Client: How does a binder cover a patch of greasy and aromatic side chains while also satisfying the charges and exposed backbone around it? That is the problem posed by this site on a chromosome segregation ATPase from Nostocales.

The target, possibly one domain of the protein, is: MQTPESEKTQPQITQSVNGNWYLVSVRAKKRDFFLKYLKLAITQNKLQDLIVAIEIPQASVYEDFVLLNLSNFKAARSELQKIENFQSIERQPLNPEQVSRMLGMV

The starting nanobody is: EVQVVESGGGLVQPGGSLRLSCAASGFTSGFTIIYLGWYRQAPGNQHERVAIISSSGNTDYPDSVKGRFTISRDNAKNTGYLQMNSLKSEDTAVYYCATLVVDAGGSIYAYWGQGTQVTVSS

This is the structural model for those sequences.
């Protein structure tokens, strides 16, 4: 007997979230530290509605990148700039199907 | 077809300098190189990112090369550069340029060059 959560773990990256996907660059070899500080900042500053989702691209070319779903780019960038090991974020959002490919889902 | 081609590698003595170039071509209109990075790989090792530059010019370097390597880009020519100074034997590797490119529809693509050899030997 299947559970609903087990079937809903299939990758559907974009349709259940409020925002757009963005590619975030972090300092070389510091992605795990960036993610630790990001998650802490989200909790401490109650940014869950602004920084809606975090995904980790799988290919080695993306090893110092993170995918973030953001409900408001300008406000999110202002908060991200405060986080240790953040490097940059590109303003153009990513196509949802491309995000799935970067995560190894299609 | 999109191509990424590195040039400028060679043999140099410790303490010397080299300048690598990365020429990207074959893009249709509406493409933007959002990141241009330099990676290196010595035999038996994984790739190491040694420099990256964003479309707005923000840069990053690992501690192993910080202060010695400088990345730059010329957006009009879709070309990136890596100035390598004070070279050490541990800098010996094949250097690859990689670009992350976005099209007008928000699709992202990664393109790697074939690499250029840098050898630092006394």
């Amino acid at each position: 007997m299947q559970t609903p959560e087990s079937e809903k773990t299939q990758p559907q990256i974009t349709q259940s979230v409020n925002g757009n996907w963005y590619l975030v660059s972090v300092r070389a070899k510091k992605r795990d530290f960036f993610l630790k500080y990001l998650k802490l900042a989200i909790t401490q500053n109650k940014l869950q509605d602004l920084i809606v989702a975090i995904e980790i691209p799988q290919a080695s070319v993306y090893e110092d990148f993170v995918l973030l779903n953001l409900s408001n780019f300008k406000a999110a960038r202002s908060e991200l700039q405060k986080i240790e090991n953040f490097q940059s974020i590109e303003r153009q959002p990513l196509n949802p199907e491309q995000v799935s490919r970067m995560l190894g889902m299609v | 077809e999109v191509q990424v081609v590195e040039s400028g590698g060679g043999l140099v003595q410790p303490g010397g300098s080299l300048r690598l170039s990365c020429a990207a071509s074959g893009f249709t209109s509406g493409f933007t190189i959002i990141y241009l990075g330099w990676y290196r790989q010595a035999p038996g090792n994984q790739h190491e990112r040694v420099a990256i530059i964003s479309s707005s010019g923000n840069t990053d370097y690992p501690d192993s090369v910080k202060g010695r390597f400088t990345i730059s880009r010329d957006n009009a020519k879709n070309t990136g550069y890596l100035q390598m100074n004070s070279l050490k034997s541990e800098d010996t590797a094949v250097y690859y340029c990689a670009t992350l490119v976005v099209d007008a529809g928000g699709s992202i693509y990664a393109y790697w060059g074939q690499g250029t050899q840098v050898t630092v030997s006394s």

Consultant: It takes a match of both shape and polarity, because polar groups that lose their water need new partners. Every structure and binding verdict here comes from computation, with no measurement behind it. Numbering runs sequentially along each chain, without an antibody scheme. Mutations are always in the binder, and each design builds on the incumbent, the best so far.

Client: What does p.Val102Ile do in CDR3?

Consultant: The predicted effect is strongly negative, so the starting design remains the incumbent. Binder Val102 rests against target Gln92, but with isoleucine the complex has no reliable predicted arrangement. The extra methyl group may fit poorly, though the contacts do not explain so large a loss.

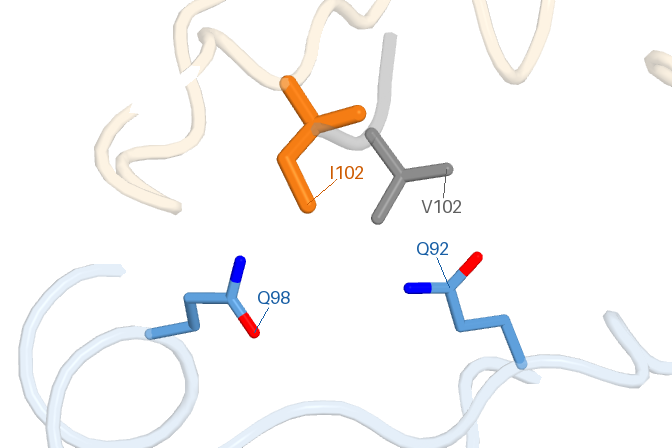
The p.Val102Ile site with target Gln92 and Gln98, showing the old side chain in gray, the new one in orange and target residues in blue. In every panel, a dashed line is a polar contact in that particular model; the discussion ignores those that don't recur across predictions.

Client: And p.Leu100Arg, in the same loop?

Consultant: The modelled interaction gets much weaker, and leucine stays. Binder Leu100 lies against the rings of target Tyr62 and Phe65, whereas the arginine design cannot be placed with confidence. Burying a charge in that hydrophobic patch is probably costly.

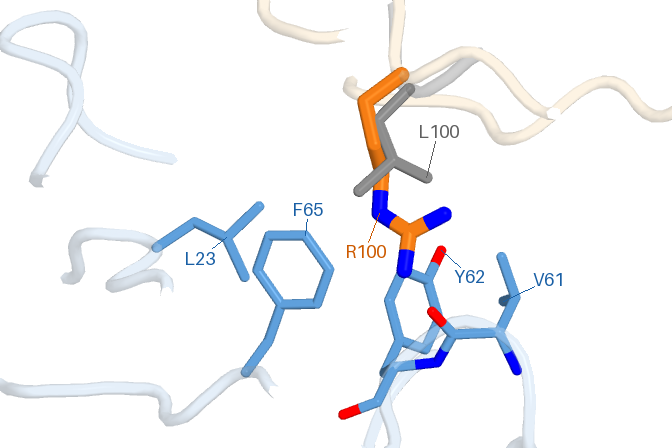
The p.Leu100Arg variant laid onto the earlier design's pose, with target Leu23, Val61, Tyr62 and Phe65.

Client: How about p.Tyr35His in CDR1?

Consultant: This design is predicted to bind far more weakly and is dropped. Binder Tyr35 touches target Leu23, Ser25, Phe65 and Glu90, and hydrogen bonds to both the side chain and backbone of target Ser88. Histidine yields no dependable pose. Its smaller, more polar ring plausibly cannot cover that surface and still reach the serine.

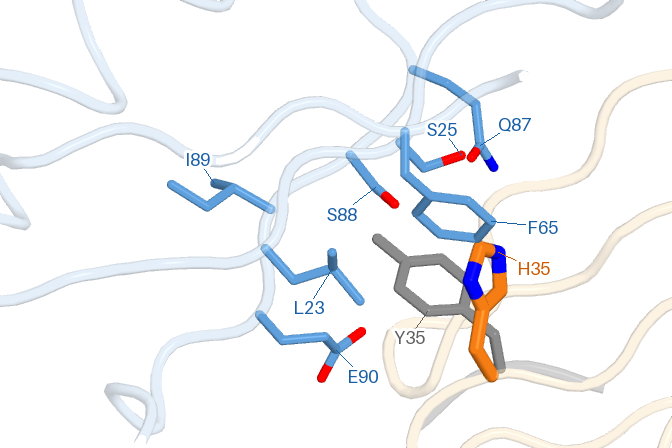
The p.Tyr35His variant overlaid on the earlier pose, among target Leu23, Ser25, Phe65, Ser88 and Glu90.

Client: What happens with p.Thr59His/p.Asp60Met in CDR2?

Consultant: The pair has a large negative predicted effect, and neither is kept. Binder Thr59 only grazes target Gln87. Binder Asp60 does more, contacting target Arg27 and Gln87, forming a salt bridge with that arginine and hydrogen bonding to the backbone of target Ala28. No trustworthy pose emerges for the new design. I suspect the lost carboxylate, but the mutations are not separated.

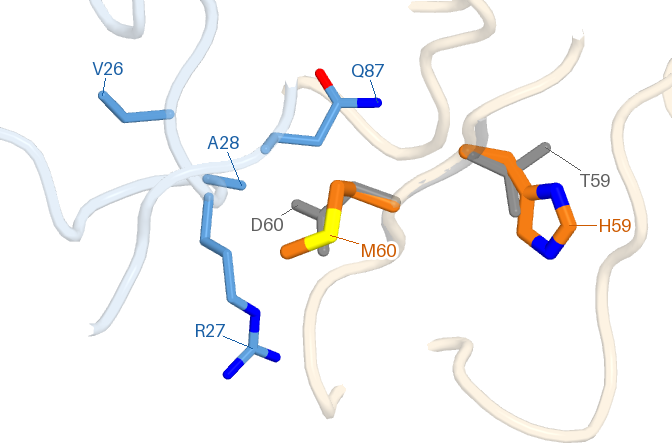
The p.Thr59His/p.Asp60Met variant laid onto the earlier pose, with target Val26, Arg27, Ala28 and Gln87.

Client: What about p.Ser56Glu/p.Ile108Val?

Consultant: The modelled interaction gets stronger, and this becomes the incumbent. In CDR2, binder Ser56 has no steady partner, while Glu56 makes a salt bridge with target Arg77. In CDR3, binder Val108 retains isoleucine's contacts with target Leu94 and Gln98, including a hydrogen bond from its backbone to the glutamine, but here misses target Met102. Binder Asn58 also gains contact with target Ser88. The new charge pair, the smaller side chain or both could be responsible.

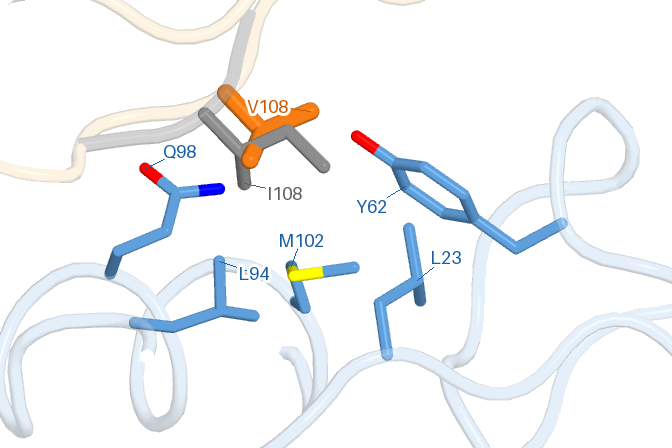
The p.Ile108Val site with target Leu23, Tyr62, Leu94, Gln98 and Met102.

Client: How does p.Leu100Ile fare?

Consultant: It is predicted to bind more tightly and is carried forward. Binder Ile100 keeps leucine's contacts with target Tyr62 and Phe65 and adds target Val61, so branching nearer the backbone seems to suit this patch. In the binder's framework, Tyr39 gains a hydrogen bond to the backbone of target Val61, while Glu48 and Pro62 meet target Lys29 and Ala28, respectively. Some contacts go, including that of binder Asn58 with target Ser88.

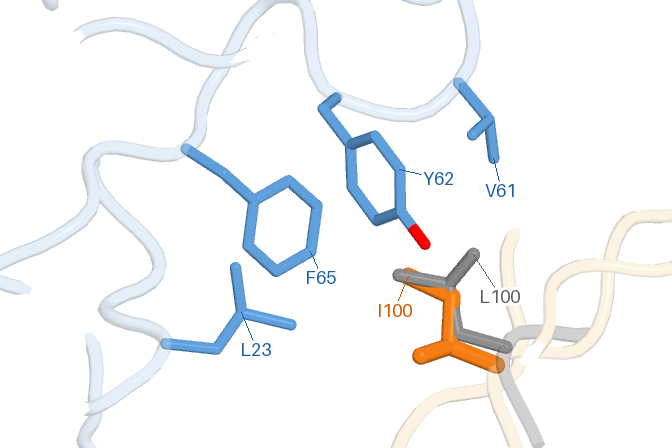
The p.Leu100Ile site with target Leu23, Val61, Tyr62 and Phe65.

Client: What does p.Tyr35Ser do?

Consultant: The predicted effect is strongly negative, and the incumbent holds. Binder Ser35 still touches target Phe65, but loses tyrosine's contact with target Ser25 and its hydrogen bonds to target Ser88. The framework contacts just gained also disappear. Together with the histidine result, this suggests that the position needs both a large ring and a hydroxyl at its far end.

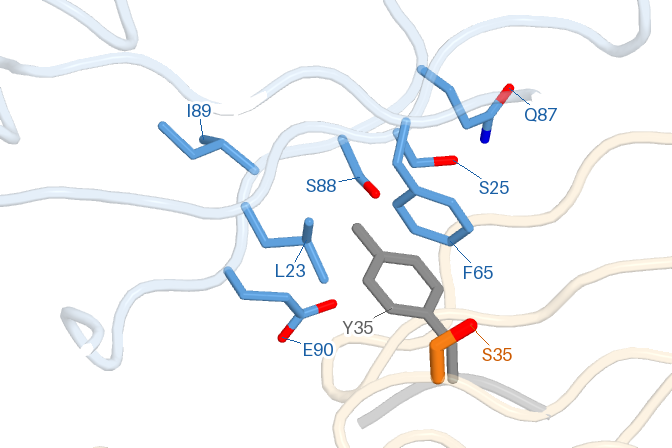
The p.Tyr35Ser site with target Leu23, Ser25, Phe65, Ser88 and Glu90.

Client: And p.Asn58His in CDR2?

Consultant: Predicted binding is about the same, so asparagine stays. Either residue hydrogen bonds to target Gln87 through its own backbone, which may be why the side chain matters little. Binder Ser55 gains a backbone hydrogen bond to target Glu90 without evident benefit.

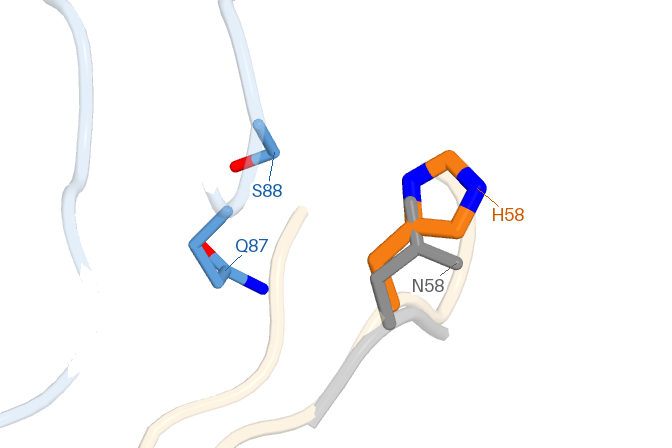
The p.Asn58His site with target Gln87 and Ser88.

Client: What comes of p.Asp60Tyr/p.Val108Phe?

Consultant: The modelled interaction gets far weaker, and both are discarded. In the incumbent, binder Asp60 pairs with target Arg27, and binder Val108 nestles against target Leu94 and Gln98. The aromatic replacements leave no credible pose to inspect. Loss of the salt bridge and crowding by the rings are both possible causes.

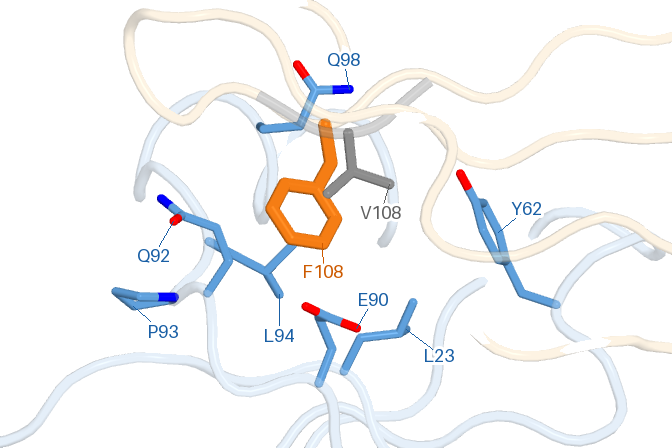
The p.Val108Phe site with target Leu23, Tyr62, Gln92, Leu94 and Gln98.

Client: How about p.Ser54Asp/p.Asp60Asn, both in CDR2?

Consultant: This design is predicted to bind much more weakly and is set aside. Binder Ser54 just brushes target Ser88, and where the new residues would sit is uncertain. Asparagine has roughly the shape of binder Asp60 but lacks the charge that complements target Arg27. That could explain the loss, though so could the new charge at binder position 54.

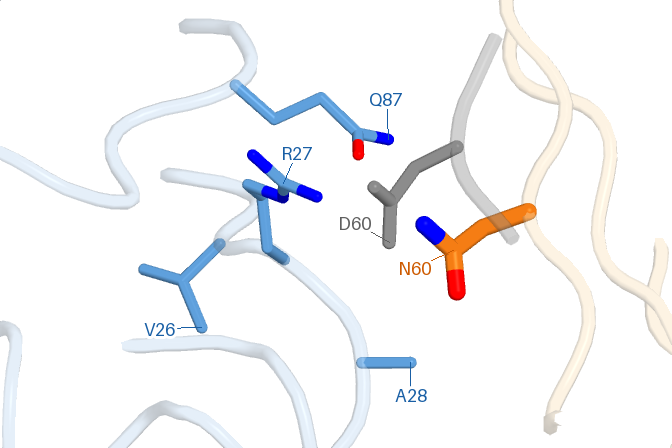
The p.Asp60Asn site with target Val26, Arg27, Ala28 and Gln87.

Client: What does p.Val102Met do?

Consultant: Its predicted effect is positive, making it the new incumbent. Binder Met102 keeps valine's contact with target Gln92 and extends to target Glu90, although binder Ser107 loses a hydrogen bond to target Asn95. A flexible, unbranched chain may lie along those polar residues' carbon stems in a way that the stiffer isoleucine cannot.

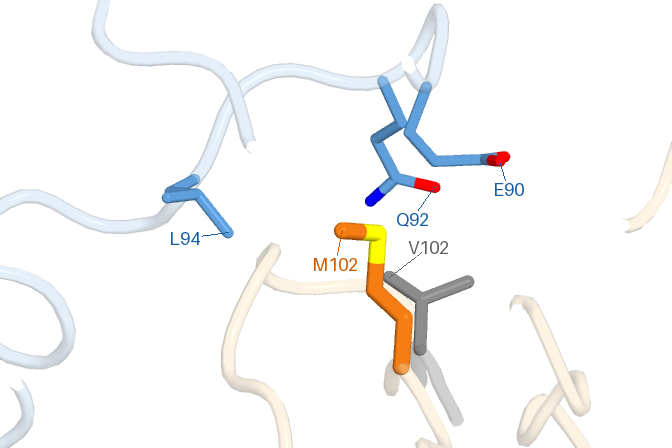
The p.Val102Met site with target Glu90, Gln92 and Leu94.

Client: And p.Met102Tyr/p.Val108Leu?

Consultant: The modelled interaction gets weaker, so methionine and valine stay. Binder Tyr102 touches target Gln92 but no longer Glu90. Binder Leu108 holds target Gln98 but loses target Leu94 and Met102, both of which valine reaches in this incumbent. The backbone hydrogen bonds from binder Asp103 and Ala104 to target Gln92 also go, and new contacts between binder His47 and target Glu63 do not compensate. Extra bulk at either position may displace CDR3.

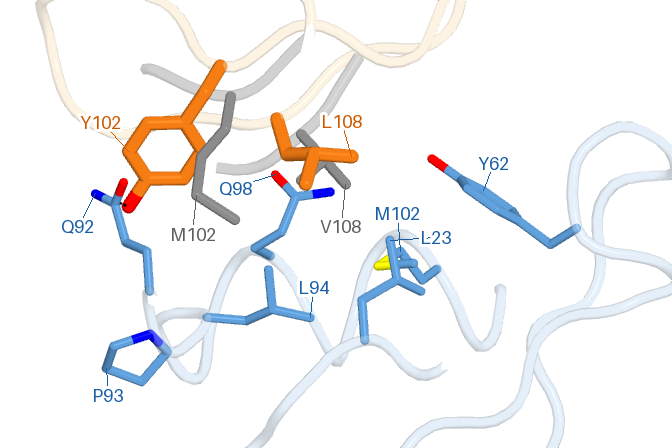
The p.Met102Tyr/p.Val108Leu sites with target Tyr62, Gln92, Leu94, Gln98 and Met102.

Client: What happens with p.Thr32Arg in CDR1?

Consultant: It is predicted to bind more weakly and is not kept. Binder Thr32 has no lasting contact, whereas Arg32 forms a salt bridge with target Glu90, and other charge pairs appear elsewhere. However, binder Tyr35 loses target Leu23 and Ser25 and its hydrogen bond to target Ser88. The added salt bridges seem a poor trade for a well-seated tyrosine.

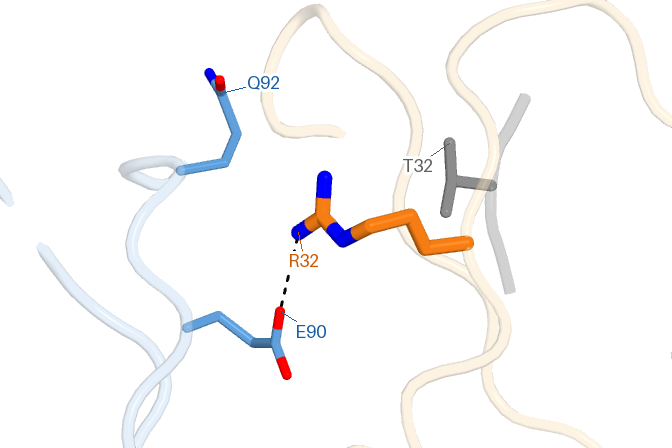
The p.Thr32Arg site with target Glu90 and Gln92.

Client: How does p.Asp60Ser/p.Ala104Leu fare?

Consultant: The predicted effect is negative, and the incumbent stands. Binder Ser60 preserves the hydrogen bond to the backbone of target Ala28, but gives up the salt bridge and the contacts with target Arg27 and Gln87. Binder Lys66 no longer sits near that like-charged arginine, yet any relief appears insufficient. In CDR3, binder Leu104 makes the same backbone hydrogen bond to target Gln92 as alanine, so the lost aspartate is the likelier cause.

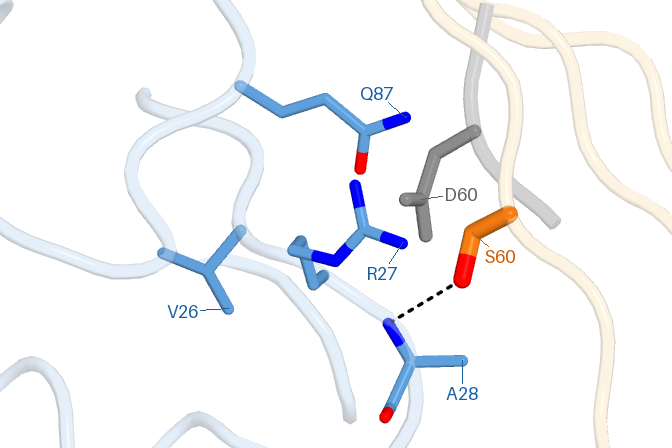
The p.Asp60Ser site with target Val26, Arg27, Ala28 and Gln87.

Client: What about p.Ala98Asp, at the base of CDR3?

Consultant: The modelled interaction gets much weaker, and alanine stays. Both residues make only glancing contact with target Val61. Elsewhere, binder Tyr39 and Arg49 lose their hydrogen bonds to the backbones of target Val61 and Val26, respectively, and binder Asp60 parts from target Gln87. A poorly solvated charge might unsettle the binding face, but the local contact alone does not explain the result.

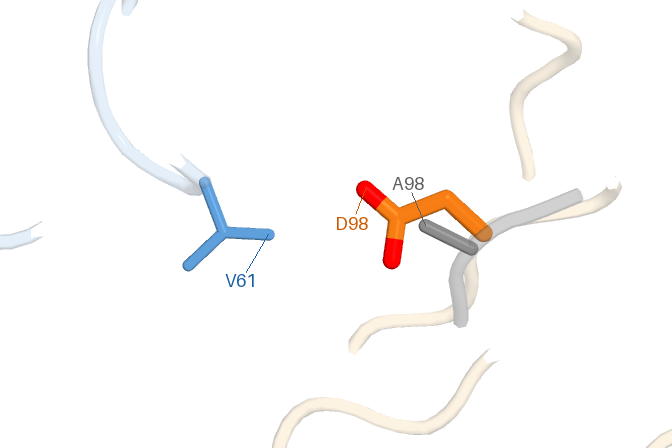
The p.Ala98Asp site with target Val61.

Client: And p.Glu56Asp/p.Ser107Ile?

Consultant: The predicted effect is roughly neutral, so neither is adopted. Binder Glu56 pairs with target Arg91 in this incumbent, while the shorter Asp56 merely skims target Ser88. In CDR3, binder Ile107 turns serine's faint contacts with target Asn95 and Gln98 into firmer ones, though binder Val108 loses target Leu94. Gains and losses may cancel, or neither mutation may matter much.

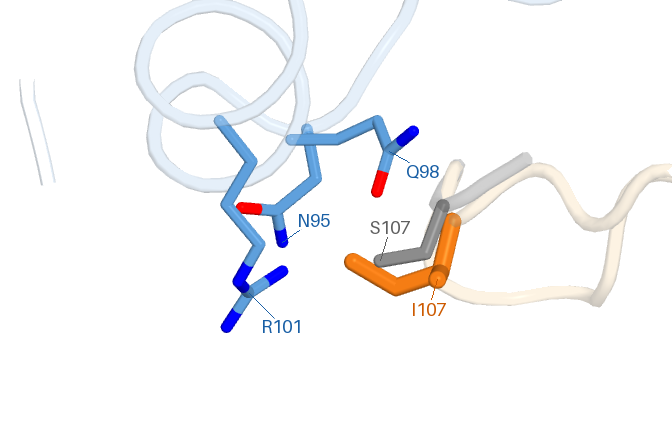
The p.Ser107Ile site with target Asn95, Gln98 and Arg101.

Client: What does p.Ser54Leu do?

Consultant: This design is predicted to bind far more weakly, and serine stays. Where binder Ser54 hardly meets target Ser88, Leu54 presses against target Ser25 and Gln87. Meanwhile, binder Tyr35 loses target Leu23 and Ser25 and its hydrogen bond to target Ser88. Leucine appears to compete for the surface that the tyrosine occupies.

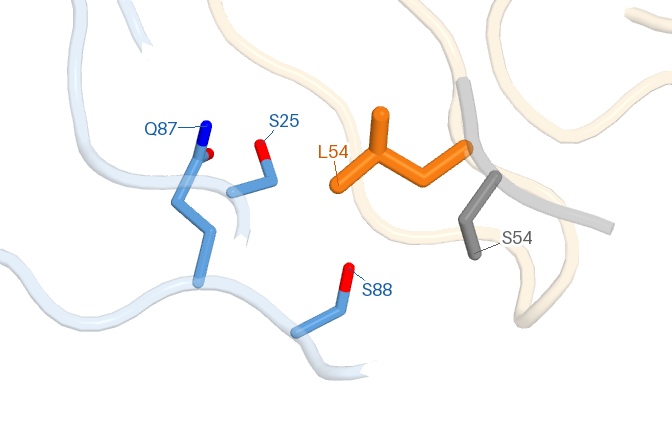
The p.Ser54Leu site with target Ser25, Gln87 and Ser88.

Client: How about p.Ser54Val/p.Thr59His?

Consultant: The predicted effect is negative, leaving the incumbent in place. Binder Val54 trades serine's light touch on target Ser88 for contact with target Gln87, which binder His59, like threonine, scarcely reaches. The binder moves on the target and gains salt bridges, but its Tyr35 suffers the same losses as with p.Ser54Leu. That suggests crowding at binder position 54, although histidine may contribute.

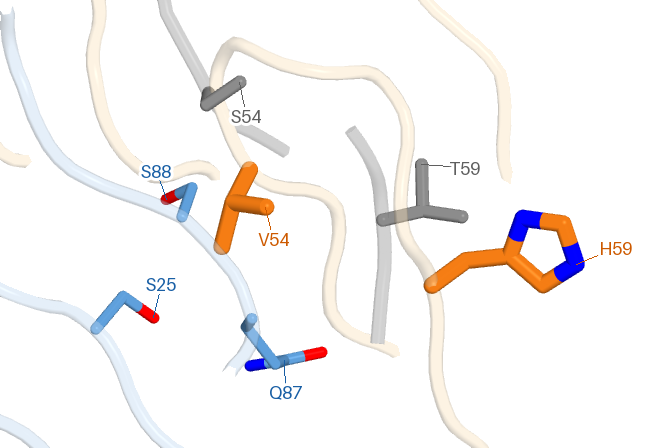
The p.Ser54Val/p.Thr59His sites with target Ser25, Gln87 and Ser88.

Client: And p.Ala104Leu by itself?

Consultant: The modelled interaction is essentially unchanged, and alanine stays. The hydrogen bond to target Gln92 comes from the binder's backbone and survives the swap, while binder Glu56 gains a salt bridge with target Arg77 to no clear advantage. This points to the loss of binder Asp60 as the problem in p.Asp60Ser/p.Ala104Leu.

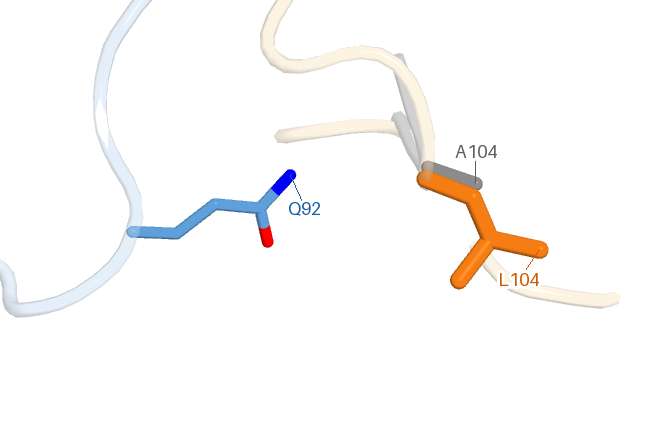
The p.Ala104Leu site with target Gln92.

Client: Which design comes out best overall?

Consultant: The one carrying p.Ser56Glu/p.Leu100Ile/p.Val102Met/p.Ile108Val. It is predicted to bind far more tightly than the start, and its interface is modelled with confidence.

Its sequence is: EVQVVESGGGLVQPGGSLRLSCAASGFTSGFTIIYLGWYRQAPGNQHERVAIISSEGNTDYPDSVKGRFTISRDNAKNTGYLQMNSLKSEDTAVYYCATIVMDAGGSVYAYWGQGTQVTVSS

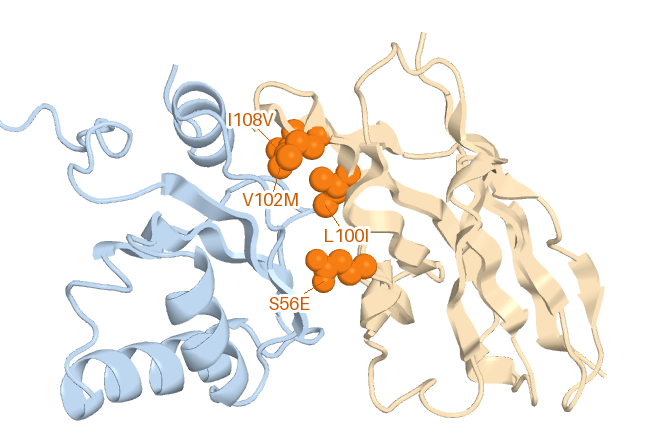
The whole final complex, with the target in pale blue, the binder in pale orange and side chains that differ from the start as orange spheres.

Client: So what does this target want from a binder?

Consultant: The predictions favor a closely fitted hydrophobic center. Binder Tyr35 covers target Leu23, Ser25 and Phe65 while hydrogen bonding to target Ser88, and binder Ile100 fits against target Val61, Tyr62 and Phe65. Nearby, they favor flexible methionine at binder position 102, along target Glu90 and Gln92. Compact valine serves at binder position 108, against target Leu94, Gln98 and Met102, though its own contribution is never isolated.

Around that center, they favor binder Asp60 opposite target Arg27 and accommodate binder Glu56 near target Arg91 or Arg77. The binder's framework helps, with Arg49 pairing with target Asp64 and Tyr39 bonding to the backbone of target Val61. The CDR3 backbone bonds to target Gln92, Asn95 and Gln98. Binder positions 58 and 104, which also bond through their backbones, tolerate the replacements tried.

In the binder, the predictions disfavor arginine at 32 or 100, aspartate at 98, isoleucine at 102, added bulk at 54 and smaller residues at 35. Above all, they favor keeping binder Tyr35 seated over adding salt bridges or hydrophobic contacts at its expense.